Side-chain replacements in a minibinder against a MarR family regulator

The target was a bacterial DNA-binding transcriptional regulator of the MarR family. Its site was mostly helical, with aliphatic and aromatic side chains interspersed with charged ones.

Target sequence: MHEAVARRAGLSGTDHKYLGFLIEKGQMTAGELSTLTGLTTGAVTGLIDRFEKKNLVKRRFAQDDRRKVIIEPNTEIILSLLVPLYEEFRSKSEELMASFSNEEIKVIETYFSKAIDIMTETTHKLNGKQS

Starting 91-residue minibinder: SLREKKERLARALVKFYLAARRNGLDVKVVVVLLGIFFDLRLVVPILREVLEENGVDEDEEEEIVKDFKRKFLYYRYQFYYDLFEGERERQ

This is the structural model for those sequences.
């Protein structure tokens, strides 16, 4: 596994949080990002500069207002920052699953099946009392 | 086989996800488990199979699958950036 630094790519945990917002929204103005993050306009500009330098976002100007800066995430590149972590967990998950026998897997399936039954029955009783 | 074990465990979690969703319960934890341990390309066909077994019509199925995919990608990304925060605090 690469060090935590490799998956960070010189980014803080809060930087990753802000990139997550951009992925969720698809695009944001600098003003919207300032409002969402609570950062000043100058801090947002610095943040966007860092992201753009790393090719994580693109800037463009709105057609109706050239002072309105729109920030678009390069979603595929951003998601790729976490690929080593995804692969590590996936590899560990496969090792874990391989360590269980078929009989043990069946017990796990039964546990979830019974848990679902309990959840459903409990919710049904509560809803019935409300009627 | 390993493939069969993966499919059985993913299916169990998908059924749990749908039960929690149907009962109005928070689904974040089960979606995170699906997202960090299984591939979306494995989970989505299983989700469709379970929905069809439960008699869910095609339009509702598509809505559920779209909603699941969005949660899967977002919660998985959120989980990994929370790891950055936790690791930083420990150092």
């Amino acid at each position: 596994m690469h060090e935590a630094v490799a998956r960070r790519a010189g980014l803080s945990g809060t930087d990753h949080k802000y990139l997550g917002f951009l992925i969720e929204k698809g695009q944001m103005t600098a003003g919207e990002l300032s409002t969402l993050t609570g950062l000043t306009t100058g801090a947002v500009t610095g943040l966007i500069d860092r992201f753009e330098k790393k090719n994580l976002v693109k800037r463009r100007f709105a057609q109706d207002d050239r002072r309105k800066v729109i920030i678009e995430p390069n979603t595929e590149i951003i998601l790729s920052l976490l690929v080593p972590l995804y692969e590590e967990f996936r590899s560990k998950s496969e090792e874990l699953m391989a360590s269980f026998s078929n009989e043990e897997i069946k017990v796990i399936e039964t546990y979830f099946s019974k848990a679902i039954d309990i959840m459903t029955e409990t919710t049904h009783k509560l809803n019935g009392k409300q009627s | 086989s390993l493939r069969e074990k993966k499919e059985r465990l993913a299916r169990a979690l998908v059924k749990f996800y749908l039960a929690a969703r149907r009962n109005g319960l928070d689904v974040k934890v089960v979606v995170v488990l699906l997202g960090i341990f299984f591939d979306l390309r494995l989970v989505v066909p299983i989700l469709r199979e379970v929905l069809e077994e439960n008699g869910v019509d095609e339009d509702e199925e598509e809505e559920i699958v779209k909603d699941f995919k969005r949660k899967f990608l977002y919660y998985r990304y959120q989980f990994y950036y929370d790891l950055f925060e936790g690791e930083r605090e420990r150092q």

All structures and binding outcomes here were computed, and none was measured experimentally. Each mutant was made from the best design up to that point, called the parent sequence.

1. For the binder with alanine in place of Ile36 and lysine in place of Arg76, predicted association was favored over the starting design. Ala36 still grazed target Phe89 but no longer Arg90, and Lys76 lay against target Tyr86 as the arginine had. Smaller side chains may have eased the fit around these rings, though neither was tested alone. Both were carried forward.

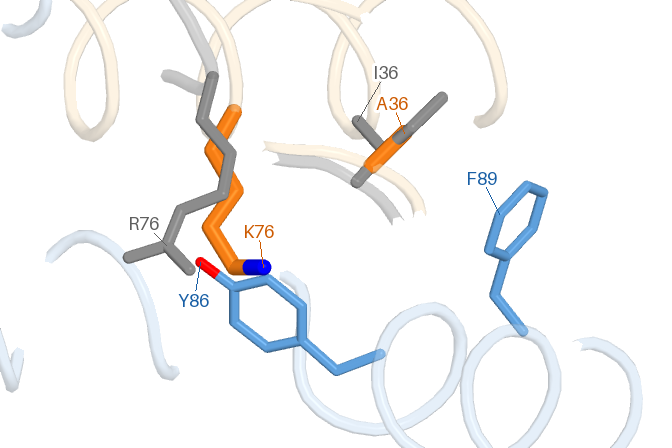
Lysine in place of Arg76 and alanine in place of Ile36 near target Tyr86 and Phe89, with old side chains gray, new ones orange and target residues blue. Throughout, dashed lines are the polar contacts of just the one model drawn; the description keeps to bonds found in a majority of the models.

2. In the modelled complex, the mutant with asparagine in place of Leu9 and tryptophan in place of Phe84 bound far less favorably than the parent sequence. Leu9, in helix 1, had rested among target Met97, Ile105 and Ile108, whereas asparagine reached only Met97. Trp84 kept target Leu85 and added target Arg8. A polar amide in a hydrophobic patch was a plausible cause, although the bulky indole could have contributed.

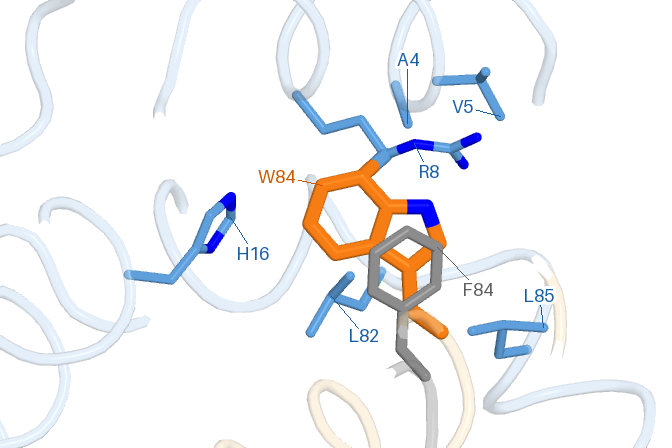
Tryptophan in place of Phe84, near target Arg8 and Leu85.

3. With methionine in place of Leu13 and leucine in place of Asn23, predicted association seemed to hold. Met13 stayed on target Phe112, and Leu23 touched target Met119 as well as Thr123. Binder Leu25 meanwhile lost Met119, so contacts may simply have been traded. The parent sequence was retained.

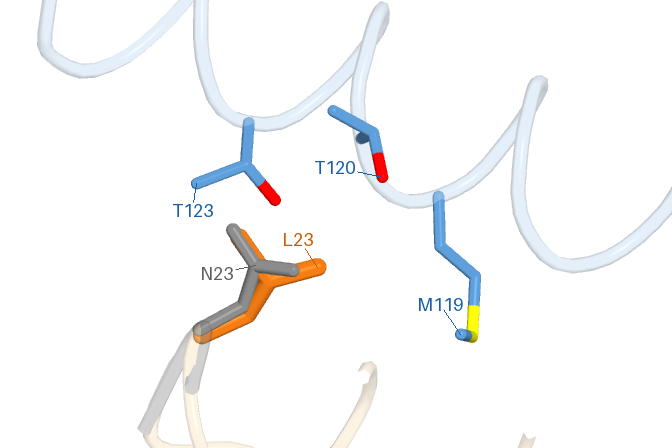
Leucine in place of Asn23, beside target Met119, Thr120 and Thr123.

4. For the binder with leucine in place of Asn23 and methionine in place of Tyr80, computed association was on par with the parent sequence. Leu23 again took over target Met119 from binder Leu25. In helix 4, Tyr80 had covered target Leu85, Tyr86 and Phe89, while methionine met Leu82 and Tyr86, exchanging one hydrophobic footprint for another. This pair was not adopted.

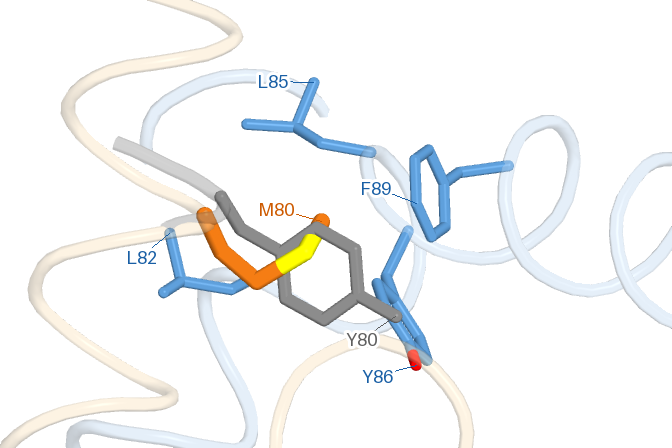
Methionine in place of Tyr80, among target Leu82, Leu85, Tyr86 and Phe89.

5. The mutant with glutamine in place of both Lys5 and Asn23, arginine in place of Leu25 and isoleucine in place of Lys76 was predicted to bind less favorably than the parent sequence. Gln5 hydrogen-bonded to target Asn102 but gave up Met97 and the bond to the Phe100 backbone. Ile76 lost target Tyr86, while Gln23 and Arg25 both lay against target Met119. The reach of the two lysines may have been missed, but the four effects could not be separated.

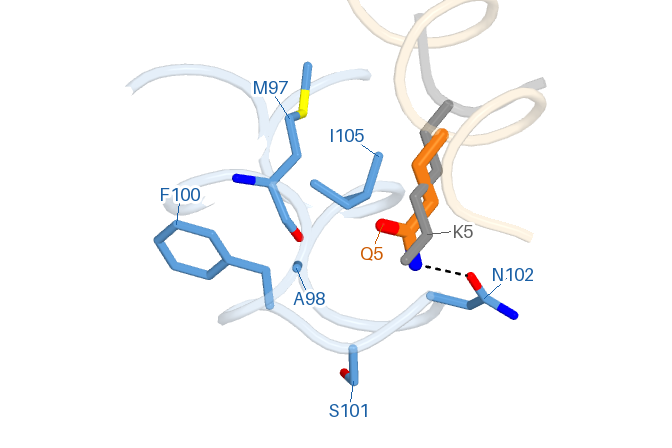
Glutamine in place of Lys5, near target Met97, Phe100, Asn102 and Ile105.

6. With alanine in place of Phe84, modelled association appeared unchanged. The ring had leaned on target Leu85, whereas alanine only brushed target Val5. That aromatic contact apparently contributed little, and the parent sequence stayed as it was.

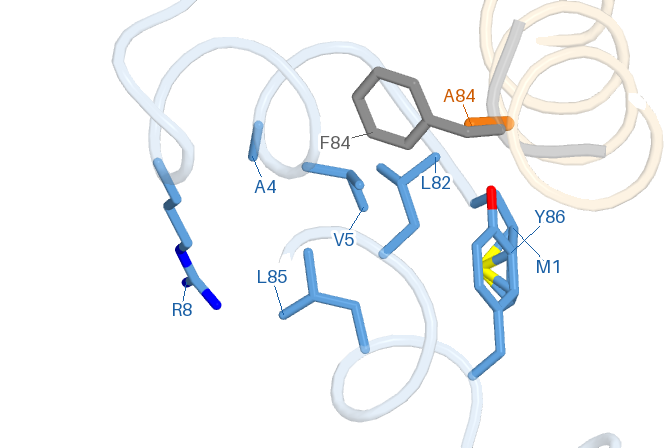
Alanine in place of Phe84, near target Val5 and Leu85.

7. For the binder with only methionine in place of Leu13, predicted association matched the parent sequence. Either side chain met target Phe112, suggesting that the ring accepted both nonpolar partners. Binder Ala12 gained target Glu109 while binder Leu9 lost target Ile105. The mutant was set aside.

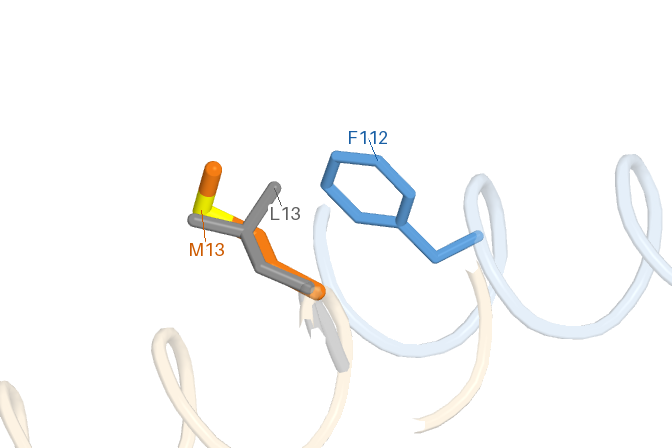
Methionine in place of Leu13, beside target Phe112.

8. In the modelled complex, the mutant with methionine in place of both Leu13 and Tyr80 bound more favorably than the parent sequence. Met13 kept target Phe112, and Met80 settled against target Leu82, Val83 and Tyr86. The backbone of binder Ala36 also gained a hydrogen bond to that tyrosine. Met13 alone had been neutral, as had Met80 together with Leu23, so the flexible Met80 probably helped in a way that depended on the surrounding sequence. Both methionines were kept.

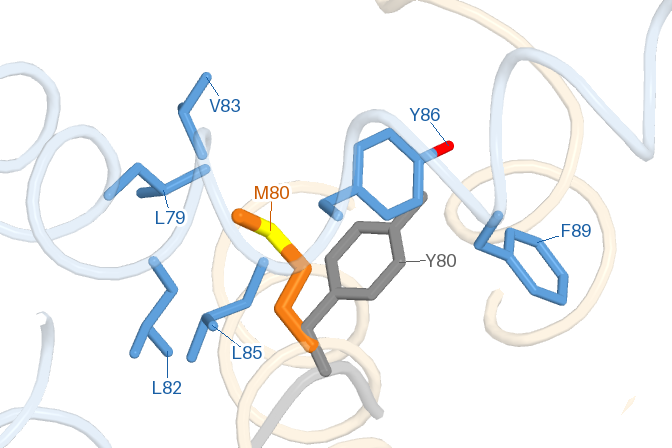
Methionine in place of Tyr80, near target Leu82, Val83 and Tyr86.

9. With glutamate in place of Lys15 and arginine in place of Met80, predicted association seemed to deteriorate. Position 15 only skimmed target Ile116 either way. Arg80 made hydrogen bonds with target Leu79 and Tyr86 but lost Val83, and the bond from binder Ala36 disappeared. The new bonds perhaps failed to repay the cost of placing a charge among nonpolar residues, though the charge reversal at 15 could also have mattered.

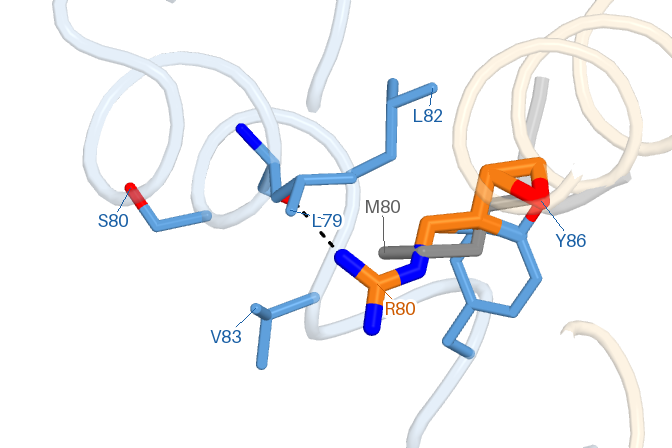
Arginine in place of Met80, near target Leu79, Leu82, Val83 and Tyr86.

10. For the binder with isoleucine in place of Ala19 and lysine in place of Glu85, computed association was strongly disfavored relative to the parent sequence. Ala19 had sat against target Ile116. Isoleucine met Met119 instead, and binder Arg8, Phe16 and Ala20 lost contact with target Ile105, Ala115 and Met119, respectively. Since position 85 remained peripheral, the likelier explanation was that the branched side chain disturbed the seating of helix 1.

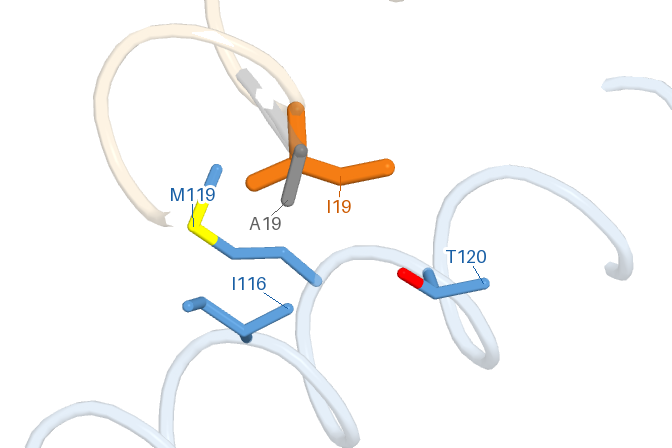
Isoleucine in place of Ala19, beside target Ile116, Met119 and Thr120.

11. The mutant with valine in place of Ala36 and leucine in place of Glu89 was modelled as binding less favorably than the parent sequence. Val36 still touched target Phe89 but lost the backbone hydrogen bond to Tyr86, while binder Leu89 found no lasting partner. Room at position 36 may have been limited, consistent with the earlier gain when isoleucine was removed.

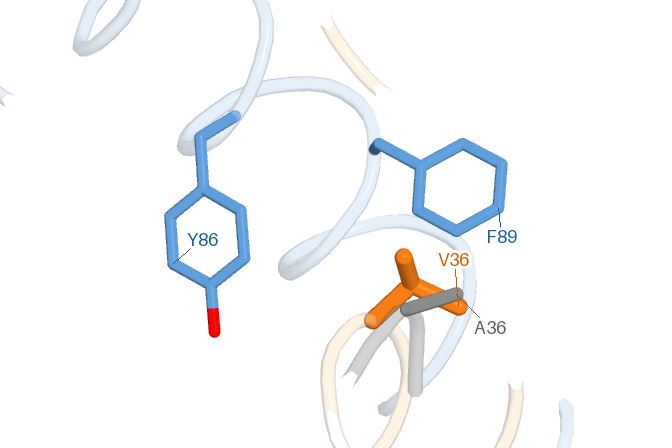
Valine in place of Ala36, beside target Tyr86 and Phe89.

12. With leucine in place of Phe37 and tryptophan in place of Gln91, predicted association appeared to weaken. Phe37, in helix 2, had pressed against target Phe89 and Ser93, whereas leucine made only glancing contacts. Position 91 had no stable contact in either form, so the missing ring was the more probable cause.

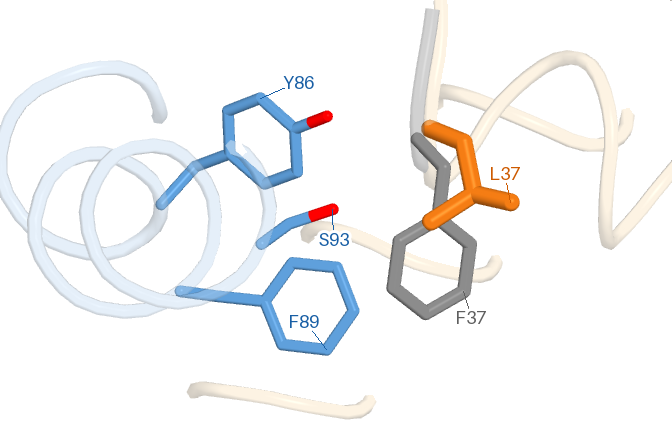
Leucine in place of Phe37, near target Tyr86, Phe89 and Ser93.

13. For the binder with leucine in place of Tyr81, predicted association was favored over the parent sequence. Tyrosine had lain against target Gly13 and His16. Leucine kept His16 and engaged target Val5 and Leu82, aliphatic partners that presumably suited a compact nonpolar side chain. Nearby, binder Tyr77 gained a hydrogen bond to the backbone of target His16. This single replacement was carried forward.

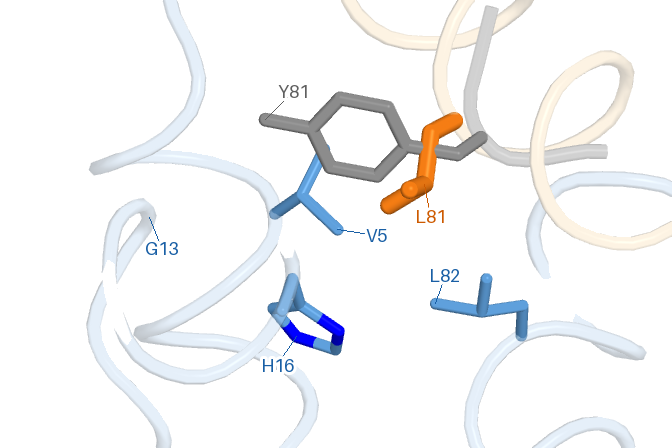
Leucine in place of Tyr81, among target Val5, Gly13, His16 and Leu82.

14. In the modelled complex, the mutant with tyrosine in place of Leu25 and isoleucine in place of Leu33 bound about as favorably as the parent sequence. Tyr25 touched target Met119 just as leucine had, and position 33 stayed out of the interface. Neither was kept.

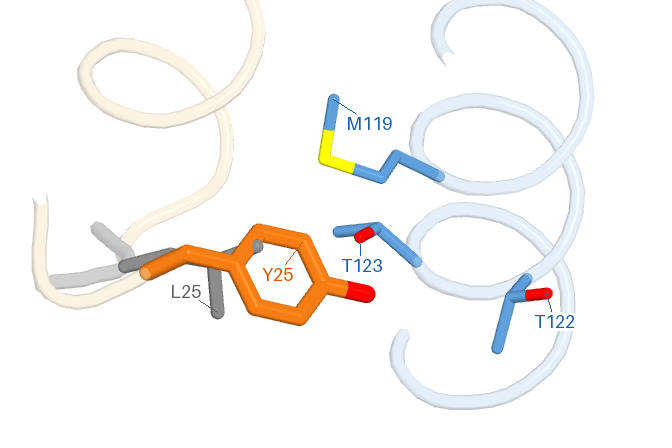
Tyrosine in place of Leu25, near target Met119, Thr122 and Thr123.

15. With leucine in place of Asn23, alanine in place of both Gly35 and Phe84, and valine in place of Leu40, predicted association seemed to improve. Leu23 extended from target Thr123 to Met119 and Thr120, while Ala84 kept target Leu85 but shed Ala4 and Val5. Position 35 still grazed target Tyr86, and position 40 made no steady contact. Elsewhere, binder Lys69 gained a salt bridge to target Glu76. Leu23 and Ala84 had appeared in neutral mutants, and Ala35 might have steadied helix 2, but none could be credited individually. All four were kept.

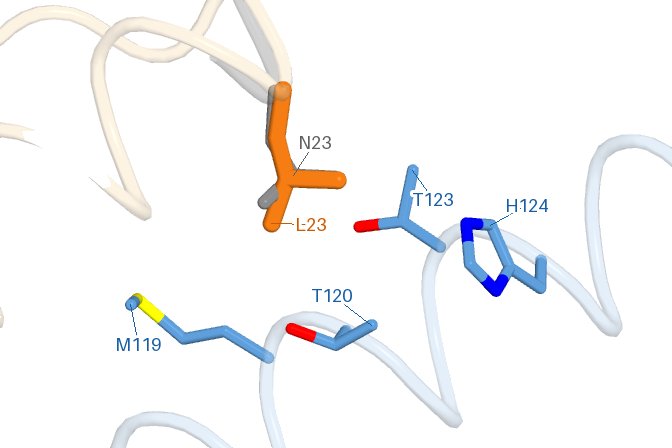
Leucine in place of Asn23, near target Met119, Thr120, Thr123 and His124.

16. For the binder with phenylalanine in place of Lys5 and asparagine in place of Tyr74, computed association was disfavored relative to the parent sequence. Phe5 retained target Met97 and Ile105 but could not reproduce the lysine's hydrogen bonds to the backbone of Ala98 and Phe100. Asn74 kept target Gly20, Ile23 and Glu24, adding a hydrogen bond to the last. The contacts thus pointed tentatively to the loss of Lys5.

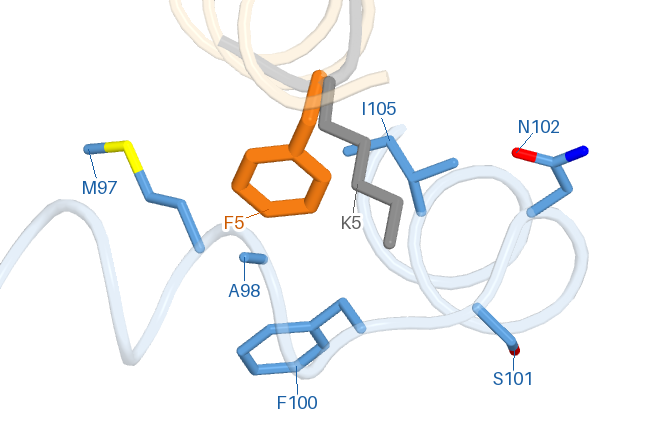
Phenylalanine in place of Lys5, near target Met97, Ala98, Phe100 and Ile105.

17. The mutant with arginine in place of Leu25, glycine in place of Arg70, tyrosine in place of Lys76 and asparagine in place of Phe79 was predicted to bind far less favorably than the parent sequence. Arg25 gained a hydrogen bond to target Thr123, but Gly70 lost one to the backbone of target Glu24, and Tyr76 lost one to target Tyr86. Phe79 had covered target Tyr86 and Phe89, whereas asparagine scarcely reached Tyr86. Lost bonds, lost aromatic packing and a glycine within helix 4 could all have contributed.

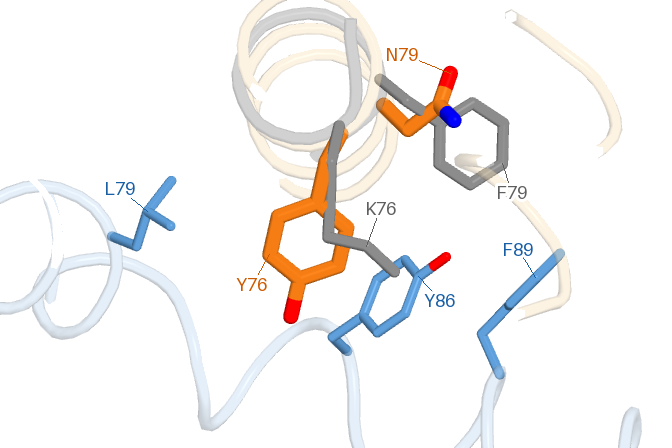
Tyrosine in place of Lys76 and asparagine in place of Phe79, near target Leu79, Tyr86 and Phe89.

The best design overall was mutant 15, which had a confidently modelled interface and was predicted to bind far better than the start. It carried Met13, Leu23, Ala35, Ala36, Val40, Lys76, Met80, Leu81 and Ala84.

Final sequence: SLREKKERLARAMVKFYLAARRLGLDVKVVVVLLAAFFDVRLVVPILREVLEENGVDEDEEEEIVKDFKRKFLYYKYQFMLDLAEGERERQ

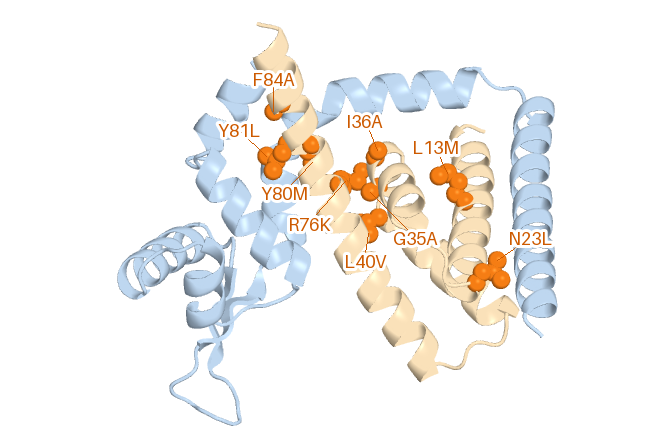
The whole final complex, with the target pale blue, the binder pale orange and side chains that differ from the start as orange spheres.

The predictions favored two largely hydrophobic helical faces with polar anchors. On helix 1, they favored Lys5 for bonding to the target backbone, leucine at 9 by target Met97, and leucine or methionine at 13 against target Phe112. A small Ala19 suited target Ile116, and Leu23 fitted against target Met119. On helix 4, they favored aliphatic Met80 and Leu81 around target Leu82, with Leu81 the only improvement made by a lone replacement. Position 84 needed no ring. Between these faces, target Tyr86 and Phe89 were best met by a small Ala36, aromatic Phe37 and Phe79, and Lys76. Binder Phe16 and Tyr77 made broad contacts, and Lys6 and Arg8 formed salt bridges to target Glu94 and Glu109, but these positions were never varied.

Mostly on the evidence of combined replacements, the predictions disfavored polar or charged side chains at binder positions 9, 79 and 80, branched bulk at 19 and 36, and removal of Lys5 or the ring at 37.